The binder in this design series covers a mostly helical surface on the MTTase N-terminal domain of RimO, the ribosomal protein uS12 methylthiotransferase of Prochlorococcus marinus. Hydrophobic side chains share this surface with arginines and several glutamates.

Target sequence: PSVAFAHLGCEKNRVDTEHMLGLLTEAGYSVSSDENDAAVVVVNTCSFIQDAREESVRTLIGLAEQGKELIIAGCLAQHFQEELLESIPEAKAIVGTGDYQHIVDVLKRVEA

The starting design is a 77-residue minibinder that meets the target mainly through four strands.

Starting sequence: PNYTFVILMAEPDEIDGRPVLEILGLMRDPKGNYAIVKIVFDLESREFRYELSYASAPYTDAHVRRMFRMAMDKAFA

In silico complex, binder last:
Amino acid sequence: PSVAFAHLGCEKNRVDTEHMLGLLTEAGYSVSSDENDAAVVVVNTCSFIQDAREESVRTLIGLAEQGKELIIAGCLAQHFQEELLESIPEAKAIVGTGDYQHIVDVLKRVEA
Amino acid sequence: PNYTFVILMAEPDEIDGRPVLEILGLMRDPKGNYAIVKIVFDLESREFRYELSYASAPYTDAHVRRMFRMAMDKAFA
Repeated sequence: PSVAFAHLGCEKNRVDTEHMLGLLTEAGYSVSSDENDAAVVVVNTCSFIQDAREESVRTLIGLAEQGKELIIAGCLAQHFQEELLESIPEAKAIVGTGDYQHIVDVLKRVEA
Repeated sequence: PNYTFVILMAEPDEIDGRPVLEILGLMRDPKGNYAIVKIVFDLESREFRYELSYASAPYTDAHVRRMFRMAMDKAFA
């Protein structure tokens, strides 16, 4: 199975990205940085500074407009879960900063 | 289908000596078109300016302003 992963702009969440990538690979997923390679995209978002928040939102809606199903992770997801789910129907799951260890289970639920 | 407007950031700042609230909004129309709205709300005059830093379809000024006012009322009621 394949999944795409987008890591957005923030050094503080790079360790979390590396952990999620490791979990996905260990579970047998082919993980690509190219969204054209998968129907589901995991986006690790950053909301630390204003530019990173806007970049995160722009990336999410760009992917949504391409027809991708989204799993939104990271700081933006942690703080704006309900708002993101309300505004972006393509967002199928939220993974907060304390929940990245569950990424494989979340992905399997989205794919089911 | 409804329009949505959600506020994803509201932070105090100062521009040219004036206290403002910088706001990042995400708007979606019933057809699935998105816009990112950057607002500077002047805390003294209570006037605001905005720009659409991204929009996949045109929105009228009146529509953007109405949706922002509704979102502000919801967030700060």

Every structure here is predicted, and every verdict on binding is computed from those structures rather than measured. Substitutions are always in the binder, and each trial builds on, and is compared with, the best design so far.

## Trial 1: Across the strands

Binder Thr4 grazes target Glu86 and Ser87, Arg28 rests on target Pro89, and Lys38 and Ser53 both engage target Glu54. What happens to binding with Thr4→Ala/Arg28→Tyr/Lys38→Arg/Ser53→Trp?

Prediction: Binding decreases sharply. No reliable complex emerges. Tryptophan may be too bulky for the serine's place, but the four effects cannot be separated.

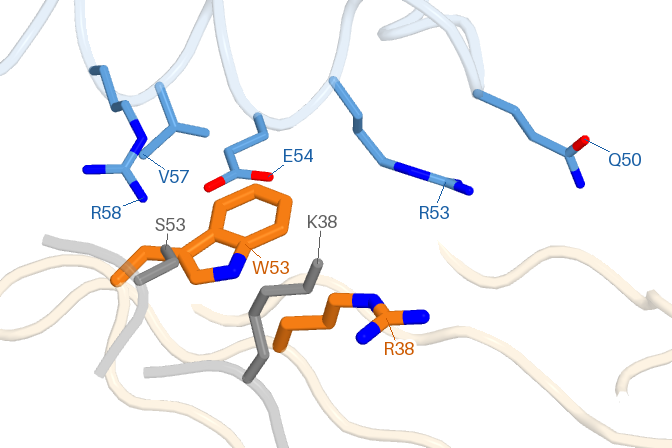
Ser53→Trp and Lys38→Arg near target Glu54 and Arg58, with old side chains gray, new ones orange and target residues blue. Here and below, any dashes link polar atoms that lie close in one sampled model; the text goes by what most predictions agree on, which may be fewer bonds.

## Trial 2: Methionine at 7

Binder Ile7 only brushes target Phe80 and Glu83. Is Ile7→Met a good or bad idea for binding?

Prediction: Neither, really. Binding holds steady. Methionine also just brushes Phe80, so it seems to add little in this setting, and the starting design stays.

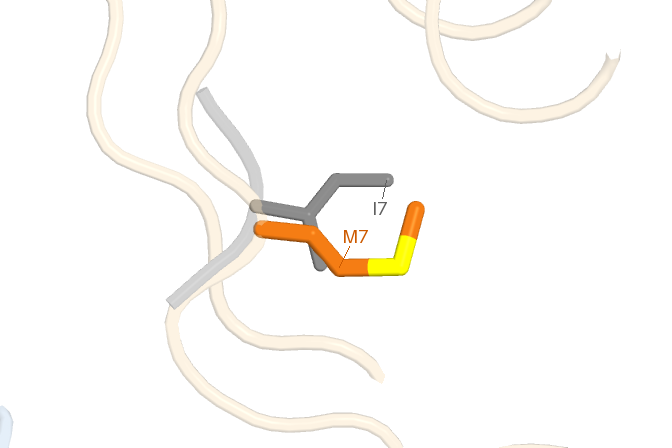
Ile7→Met, with no target residue near enough to draw.

## Trial 3: First and third strands

Binder Phe5 and Asn33 lack steady contacts, Ile7 skims the surface, and Ile36 lies against target Val57, Arg58 and Ile61. Is Phe5→Arg/Ile7→Met/Asn33→Arg/Ile36→Leu beneficial, detrimental or neutral?

Prediction: Beneficial, and all four carry forward. Arg5 hydrogen-bonds to the backbone of target Glu86, and Met7 now settles against target Phe80, Glu83, Leu84 and Ser87. Leu36 keeps target Val57 and Arg58, while Arg33 hardly reaches target Glu65. Since Met7 alone changed little, its companions may help seat the first strand.

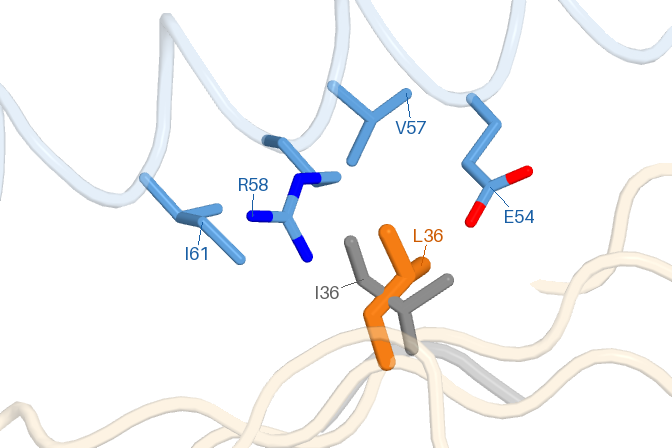
Ile36→Leu beside target Val57, Arg58 and Ile61.

## Trial 4: Arginine at 54

Binder Tyr54 leans on target Ile61 and Glu65, hydrogen-bonding to the latter. How does binding respond to Tyr54→Arg?

Prediction: Binding decreases. Arginine forms a salt bridge with Glu65 and touches target Arg58 and Ile61. The charge pair apparently cannot replace the ring's broad packing surface, and Arg58 may repel the new positive charge.

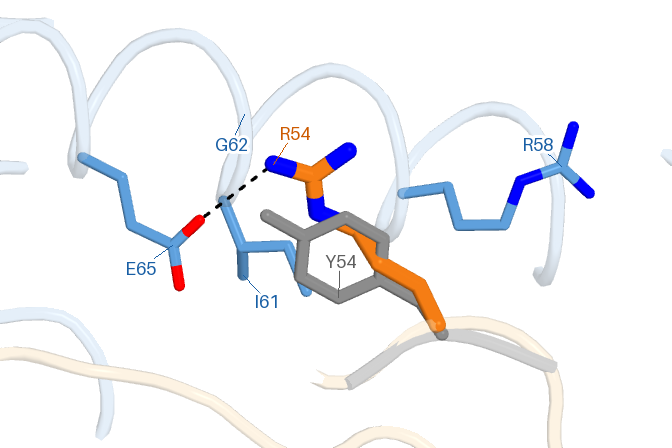
Tyr54→Arg among target Arg58, Ile61 and Glu65.

## Trial 5: Strands and helix

Binder Leu24 touches target Arg53 and Glu54, and Leu36 touches target Val57 and Arg58. Tyr34 hydrogen-bonds to target Glu90, and Lys74 pairs with target Glu83. Is Leu24→Gln/Tyr34→Phe/Leu36→Met/Lys74→Arg a good idea?

Prediction: A bad one; binding drops steeply. The binder cannot be placed with confidence. Making position 24 polar and removing the hydroxyl at 34 are plausible causes, neither isolated here.

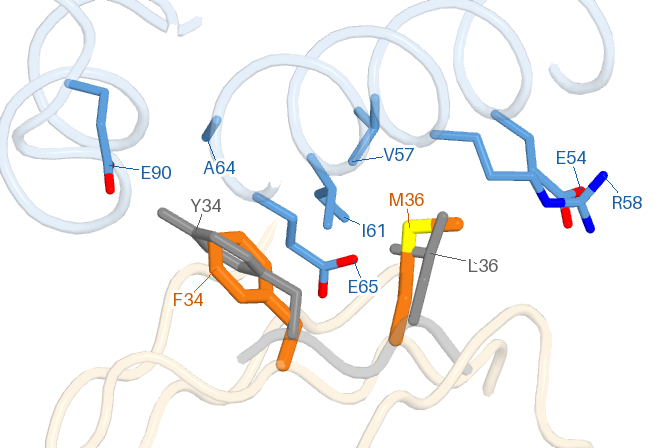
Tyr34→Phe and Leu36→Met near target Val57, Ile61, Glu65 and Glu90.

## Trial 6: Lysine at 5

Binder Arg5 hydrogen-bonds to the target's Glu86 backbone and lies along its Ser87 and Pro89. Which label fits Arg5→Lys: beneficial, detrimental or neutral?

Prediction: Slightly detrimental. Lysine retains only the Ser87 contact. The charge is unchanged, so arginine's longer reach and flat, hydrogen-bonding tip probably account for the small difference.

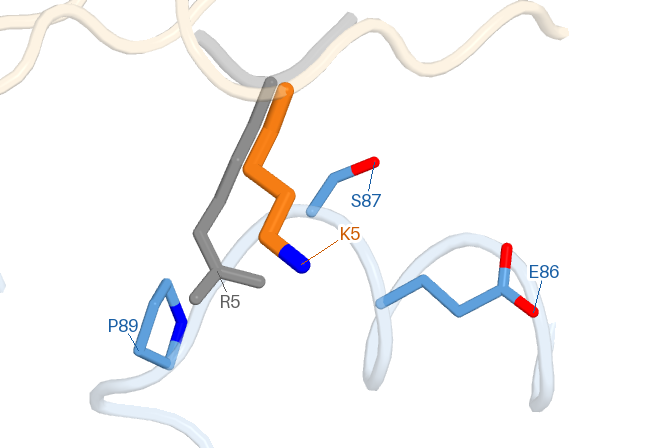
Arg5→Lys beside target Glu86, Ser87 and Pro89.

## Trial 7: Reversing a charge

Binder Glu22 scarcely meets target Gln50. What does Glu22→Arg do to binding?

Prediction: Binding increases, and Arg22 joins the best design so far. It too scarcely meets Gln50, although binder Met9 gains contact with target Val57. The contacts at 22 do not explain the gain; removing a negative charge near a glutamate-rich surface might.

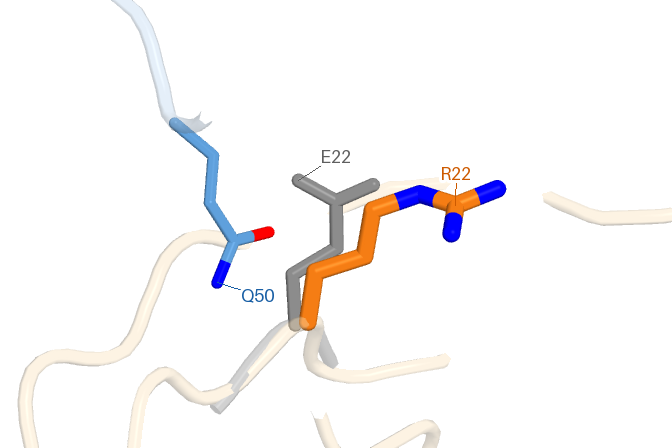
Glu22→Arg near target Gln50.

## Trial 8: Rings and an amide

Binder Arg5 holds the target's Glu86 backbone, Leu8 has no steady partner, Leu36 covers target Val57 and Arg58, and Ser56 hydrogen-bonds to target Glu65. Good idea or bad: Arg5→Tyr/Leu8→Tyr/Leu36→Gln/Ser56→His?

Prediction: Bad idea; binding falls a long way. There is no trustworthy complex to inspect. Polar glutamine over hydrophobic Val57 is one possible cause, and crowding by the rings is another.

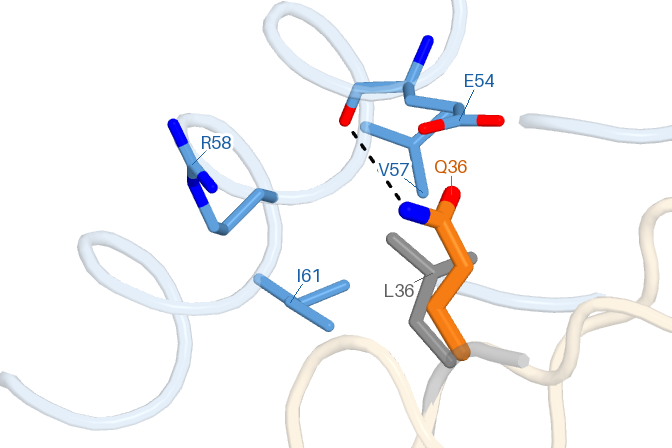
Leu36→Gln facing target Val57, Arg58 and Ile61.

## Trial 9: Reshaping side chains

Binder Met9 reaches target Arg53, Val57 and Phe80, Arg22 grazes target Gln50, and Leu26 sits on target Val57, Ile61 and Ile88. Would you call Met9→Val/Arg22→Phe/Leu26→Tyr beneficial, detrimental or neutral?

Prediction: Strongly detrimental. No convincing bound arrangement appears. Valine may be too short at 9 and tyrosine too large at 26, which would make shape as important here as hydrophobicity.

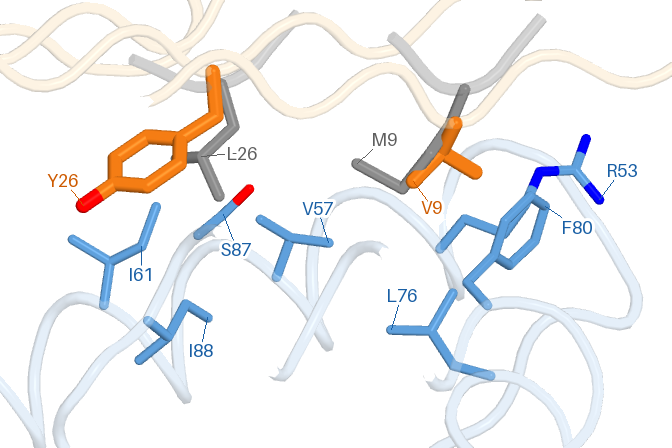
Met9→Val and Leu26→Tyr near target Val57, Ile61, Phe80 and Ile88.

## Trial 10: Positions 22, 34 and 41

Binder Tyr34 lies against target Ile61, Glu65 and Ile88 and hydrogen-bonds to target Glu90. Arg22 brushes target Gln50, and Phe41 has no steady contact. Where does Arg22→Asn/Tyr34→Arg/Phe41→Tyr take binding?

Prediction: Binding decreases greatly. Arg34 forms salt bridges with Glu65 and Glu90 but gives up the ring's packing, the likeliest cost. Asn22 makes a backbone hydrogen bond with Gln50, and Tyr41 finds no steady partner.

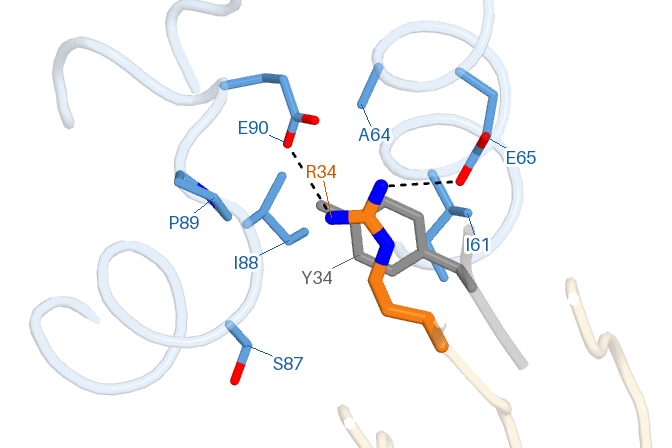
Tyr34→Arg among target Ile61, Glu65, Ile88 and Glu90.

## Trial 11: Small polar residues

Binder Ser53 hydrogen-bonds to target Glu54 and Arg58, Arg22 skims target Gln50, and Ala55 has no regular partner. Is Arg22→Asn/Ser53→Asp/Ala55→Ser a good or bad move?

Prediction: A bad move; binding drops. Asp53 gains a salt bridge with Arg58 but loses Glu54, which probably repels it. Contacts at 22 and 55 are unchanged, though those substitutions could still contribute.

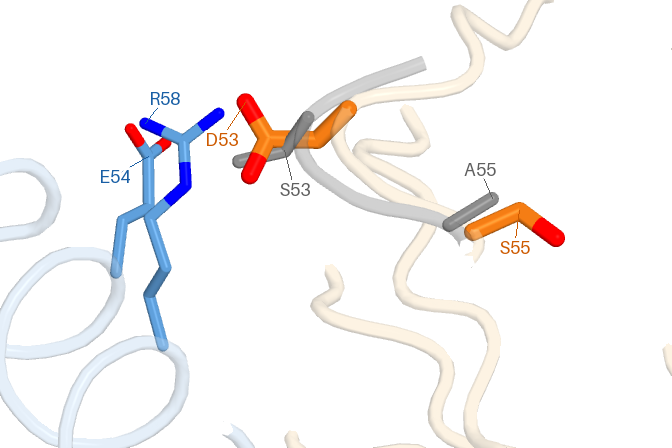
Ser53→Asp and Ala55→Ser near target Glu54 and Arg58.

## Trial 12: Positions 7, 11, 24 and 56

Binder Met7 nestles by target Phe80 and Leu84, and Leu24 spans target Arg53, Glu54 and Val57. Glu11 pairs with target Arg53, and Ser56 with target Glu65. Is Met7→Tyr/Glu11→Gln/Leu24→Gln/Ser56→Lys beneficial, detrimental or neutral?

Prediction: Highly detrimental. Tyr7 merely grazes target Glu83, Gln24 keeps only Glu54, and Gln11 trades a salt bridge for a hydrogen bond. These losses likely outweigh the new salt bridge from Lys56 to Glu65.

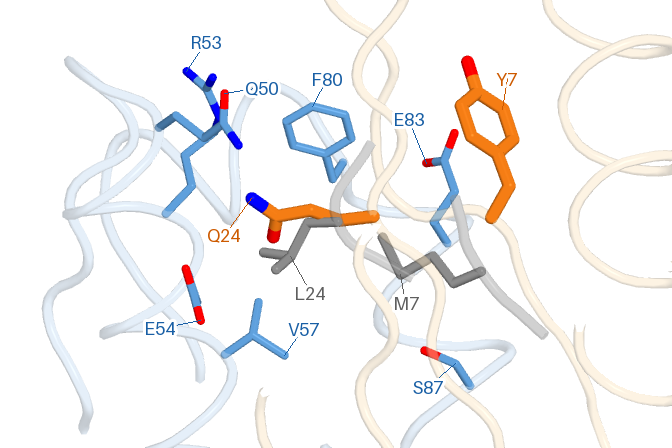
Leu24→Gln and Met7→Tyr near target Arg53, Glu54, Phe80 and Glu83.

## Trial 13: Removing two arginines

Binder Arg5 contacts target Glu86 and Pro89, while binder Arg18, Val40 and Ala75 make no steady contact. Is Arg5→Leu/Arg18→Ala/Val40→Thr/Ala75→Val good or bad for binding?

Prediction: Neither. Binding holds steady, and the set is not kept. None of the new residues engages the target consistently. Binder Val6 gains a backbone hydrogen bond with target Ser87, perhaps offsetting the loss of Arg5.

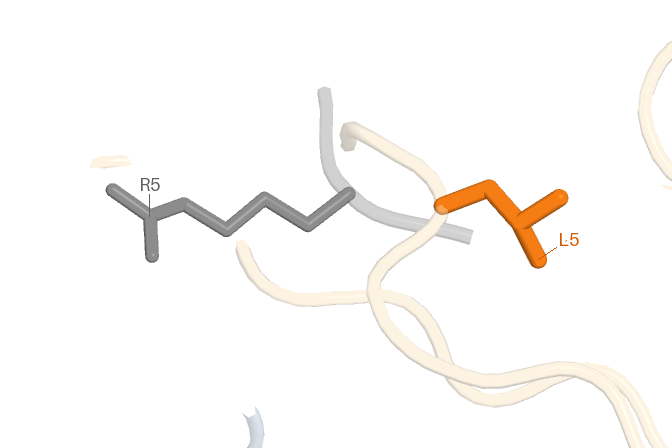
Arg5→Leu, with the old binder overlaid on the new pose and no target residue close enough to show.

## Trial 14: Around the rim

Binder Arg5 meets target Glu86 and Pro89, and Arg22 brushes target Gln50. Gly32 grazes target Glu65, to which binder Ser56 hydrogen-bonds. What happens with Arg5→Tyr/Arg22→Leu/Gly32→Arg/Ser56→Asn?

Prediction: Binding decreases. Tyr5 has no steady contact, Leu22 and Arg32 touch only lightly, and Asn56 keeps the hydrogen bond. Binder Met7 loses target Glu83, Leu84 and Ser87, suggesting that a shifted first strand is the cost.

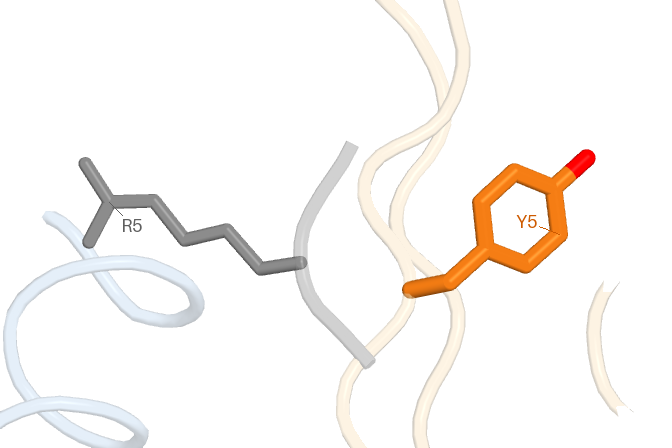
Arg5→Tyr, with the old binder superimposed on the new pose and no target residue within drawing range.

## Trial 15: Mostly conservative swaps

Binder Arg5 touches target Glu86 and Pro89, Arg33 skims target Glu65, and binder Leu8 and Glu51 lack steady partners. Beneficial, detrimental or neutral: Arg5→His/Leu8→Val/Arg33→Lys/Glu51→Asp?

Prediction: Neutral, so nothing carries forward. His5 rests on target Ser87 and Pro89, and the others make glancing contact at most. These positions appear fairly tolerant.

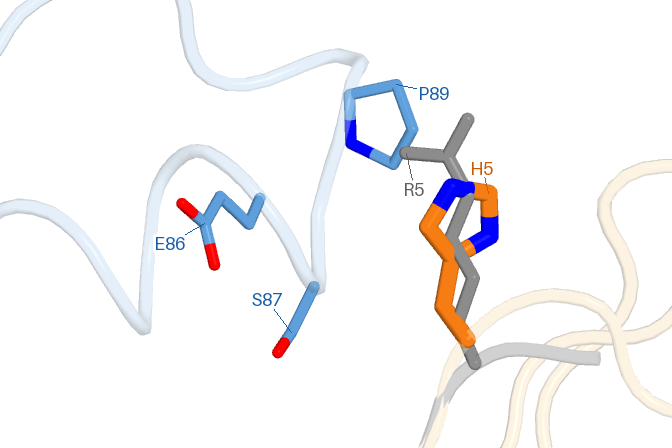
Arg5→His beside target Glu86, Ser87 and Pro89.

## Trial 16: Hydrophobic exchanges

Binder Val6 just reaches target Ser87, and binder Leu8 and Ala75 have no steady contact. Is Val6→Met/Leu8→Val/Ala75→Val a good or bad idea?

Prediction: Good idea; affinity rises, and all three are kept. Met6 and Val8 only graze the target and Val75 has no steady partner, so their contacts offer no explanation. The effect may be indirect, since binder Glu11 and Arg22 now settle against target Gln50.

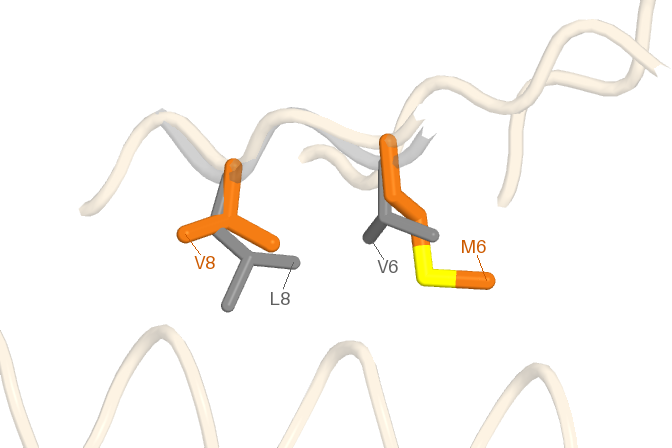
Val6→Met and Leu8→Val, with no target residue near enough to draw.

## Trial 17: Positions 5, 14, 40 and 68

Binder Arg5 contacts target Glu86, Ser87 and Pro89, whereas binder Glu14, Val40 and Phe68 have no regular partners. How does Arg5→Lys/Glu14→Val/Val40→Ile/Phe68→Val affect binding?

Prediction: Binding stays put, as does the best design so far. None of the four makes steady contact. New links from binder Asp13 to target Gln50 and from binder Arg22 to target Asp51 may compensate.

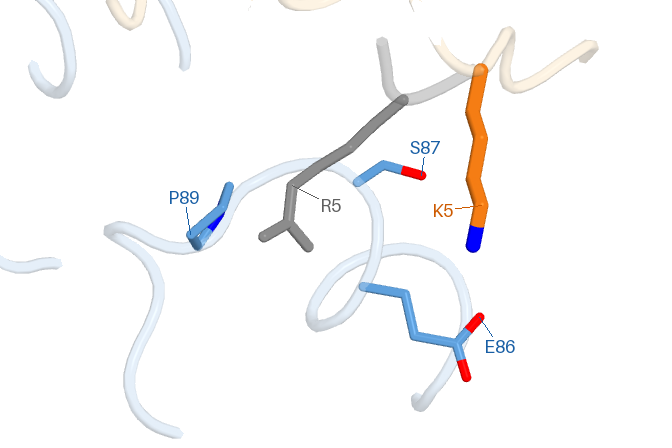
Arg5→Lys near target Glu86, Ser87 and Pro89.

## Trial 18: Moving positive charges

Binder Arg5 holds the target's Glu86 backbone, Arg22 rests on target Gln50, Arg33 brushes target Glu65, and Met72 lacks steady contact. Is Arg5→Lys/Arg22→Ala/Arg33→Lys/Met72→Arg beneficial, detrimental or neutral?

Prediction: Neutral, and the set is not kept. Lys5 forms a salt bridge with Glu86, and Ala22 still meets Gln50, adding a backbone hydrogen bond. This hints that the earlier gain at 22 came partly from removing glutamate.

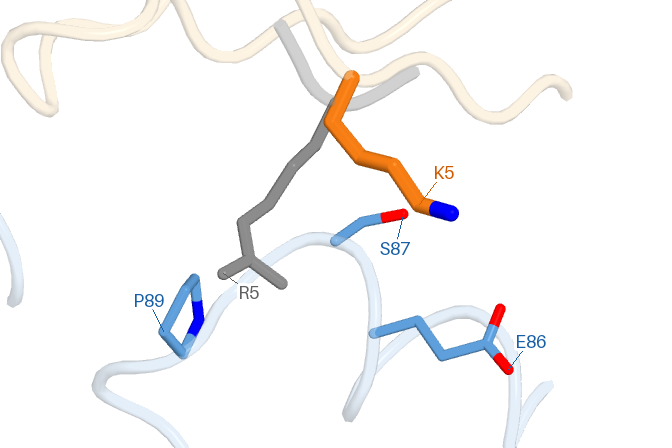
Arg5→Lys alongside target Glu86, Ser87 and Pro89.

## Trial 19: Asparagine at 24

Binder Leu24 lies against target Arg53 and Glu54. Is Leu24→Asn a good or bad idea?

Prediction: Bad idea; binding drops. Asparagine hydrogen-bonds to Arg53 but loses the packing. Charged side chains have hydrocarbon stems, and leucine probably gains more by covering them than asparagine does from one polar bond.

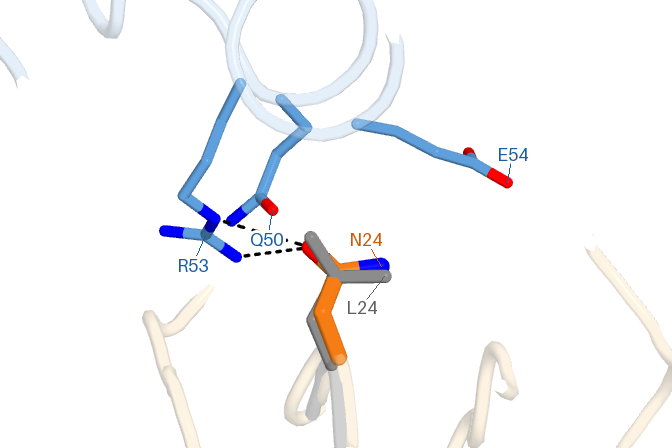
Leu24→Asn beside target Gln50, Arg53 and Glu54.

## What this target wants

The best design overall comes from trial 16, with a confidently modelled interface and far better predicted binding than the start. It carries Phe5→Arg/Val6→Met/Ile7→Met/Leu8→Val/Glu22→Arg/Asn33→Arg/Ile36→Leu/Ala75→Val.

Final sequence: PNYTRMMVMAEPDEIDGRPVLRILGLMRDPKGRYALVKIVFDLESREFRYELSYASAPYTDAHVRRMFRMAMDKVFA

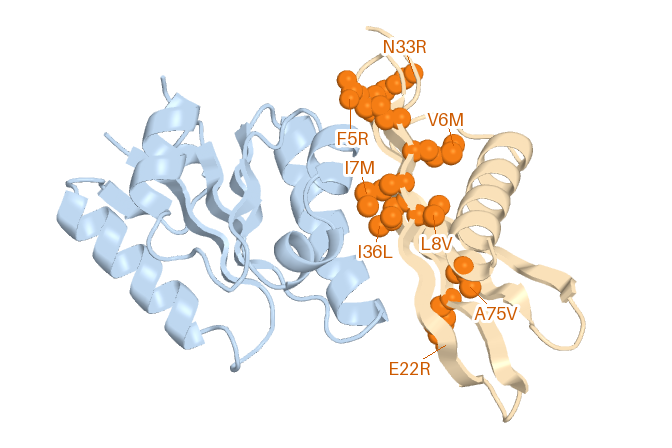
The final complex, with the target pale blue, the binder pale orange and side chains that differ from the start as orange spheres.

The predictions favor a hydrophobic center: flexible methionines at binder positions 7 and 9 around target Phe80, and leucines at 24, 26 and 36 along the target helix from Arg53 to Ile61. Beside them, binder Tyr34 and Tyr54 combine packing on target Ile61 with hydrogen bonds to glutamates. Single substitutions support Leu24 and Tyr54, while the case for the others rests on combined changes.

Around that center, the favored designs keep binder Glu11 against target Arg53, binder Lys38 against target Glu54, and a small, neutral serine at binder position 53 bonded to target Glu54 and Arg58. Binder Arg28 and Lys74 pair with target Glu90 and Glu83. Arginine is preferred to glutamate at binder position 22, and narrowly to lysine at the more tolerant position 5.

The predictions argue against polar replacements for the central leucines and, less certainly, against new bulky rings at 7, 26 or 53. They also disfavor trading either interface tyrosine for arginine, even when the trade adds a salt bridge.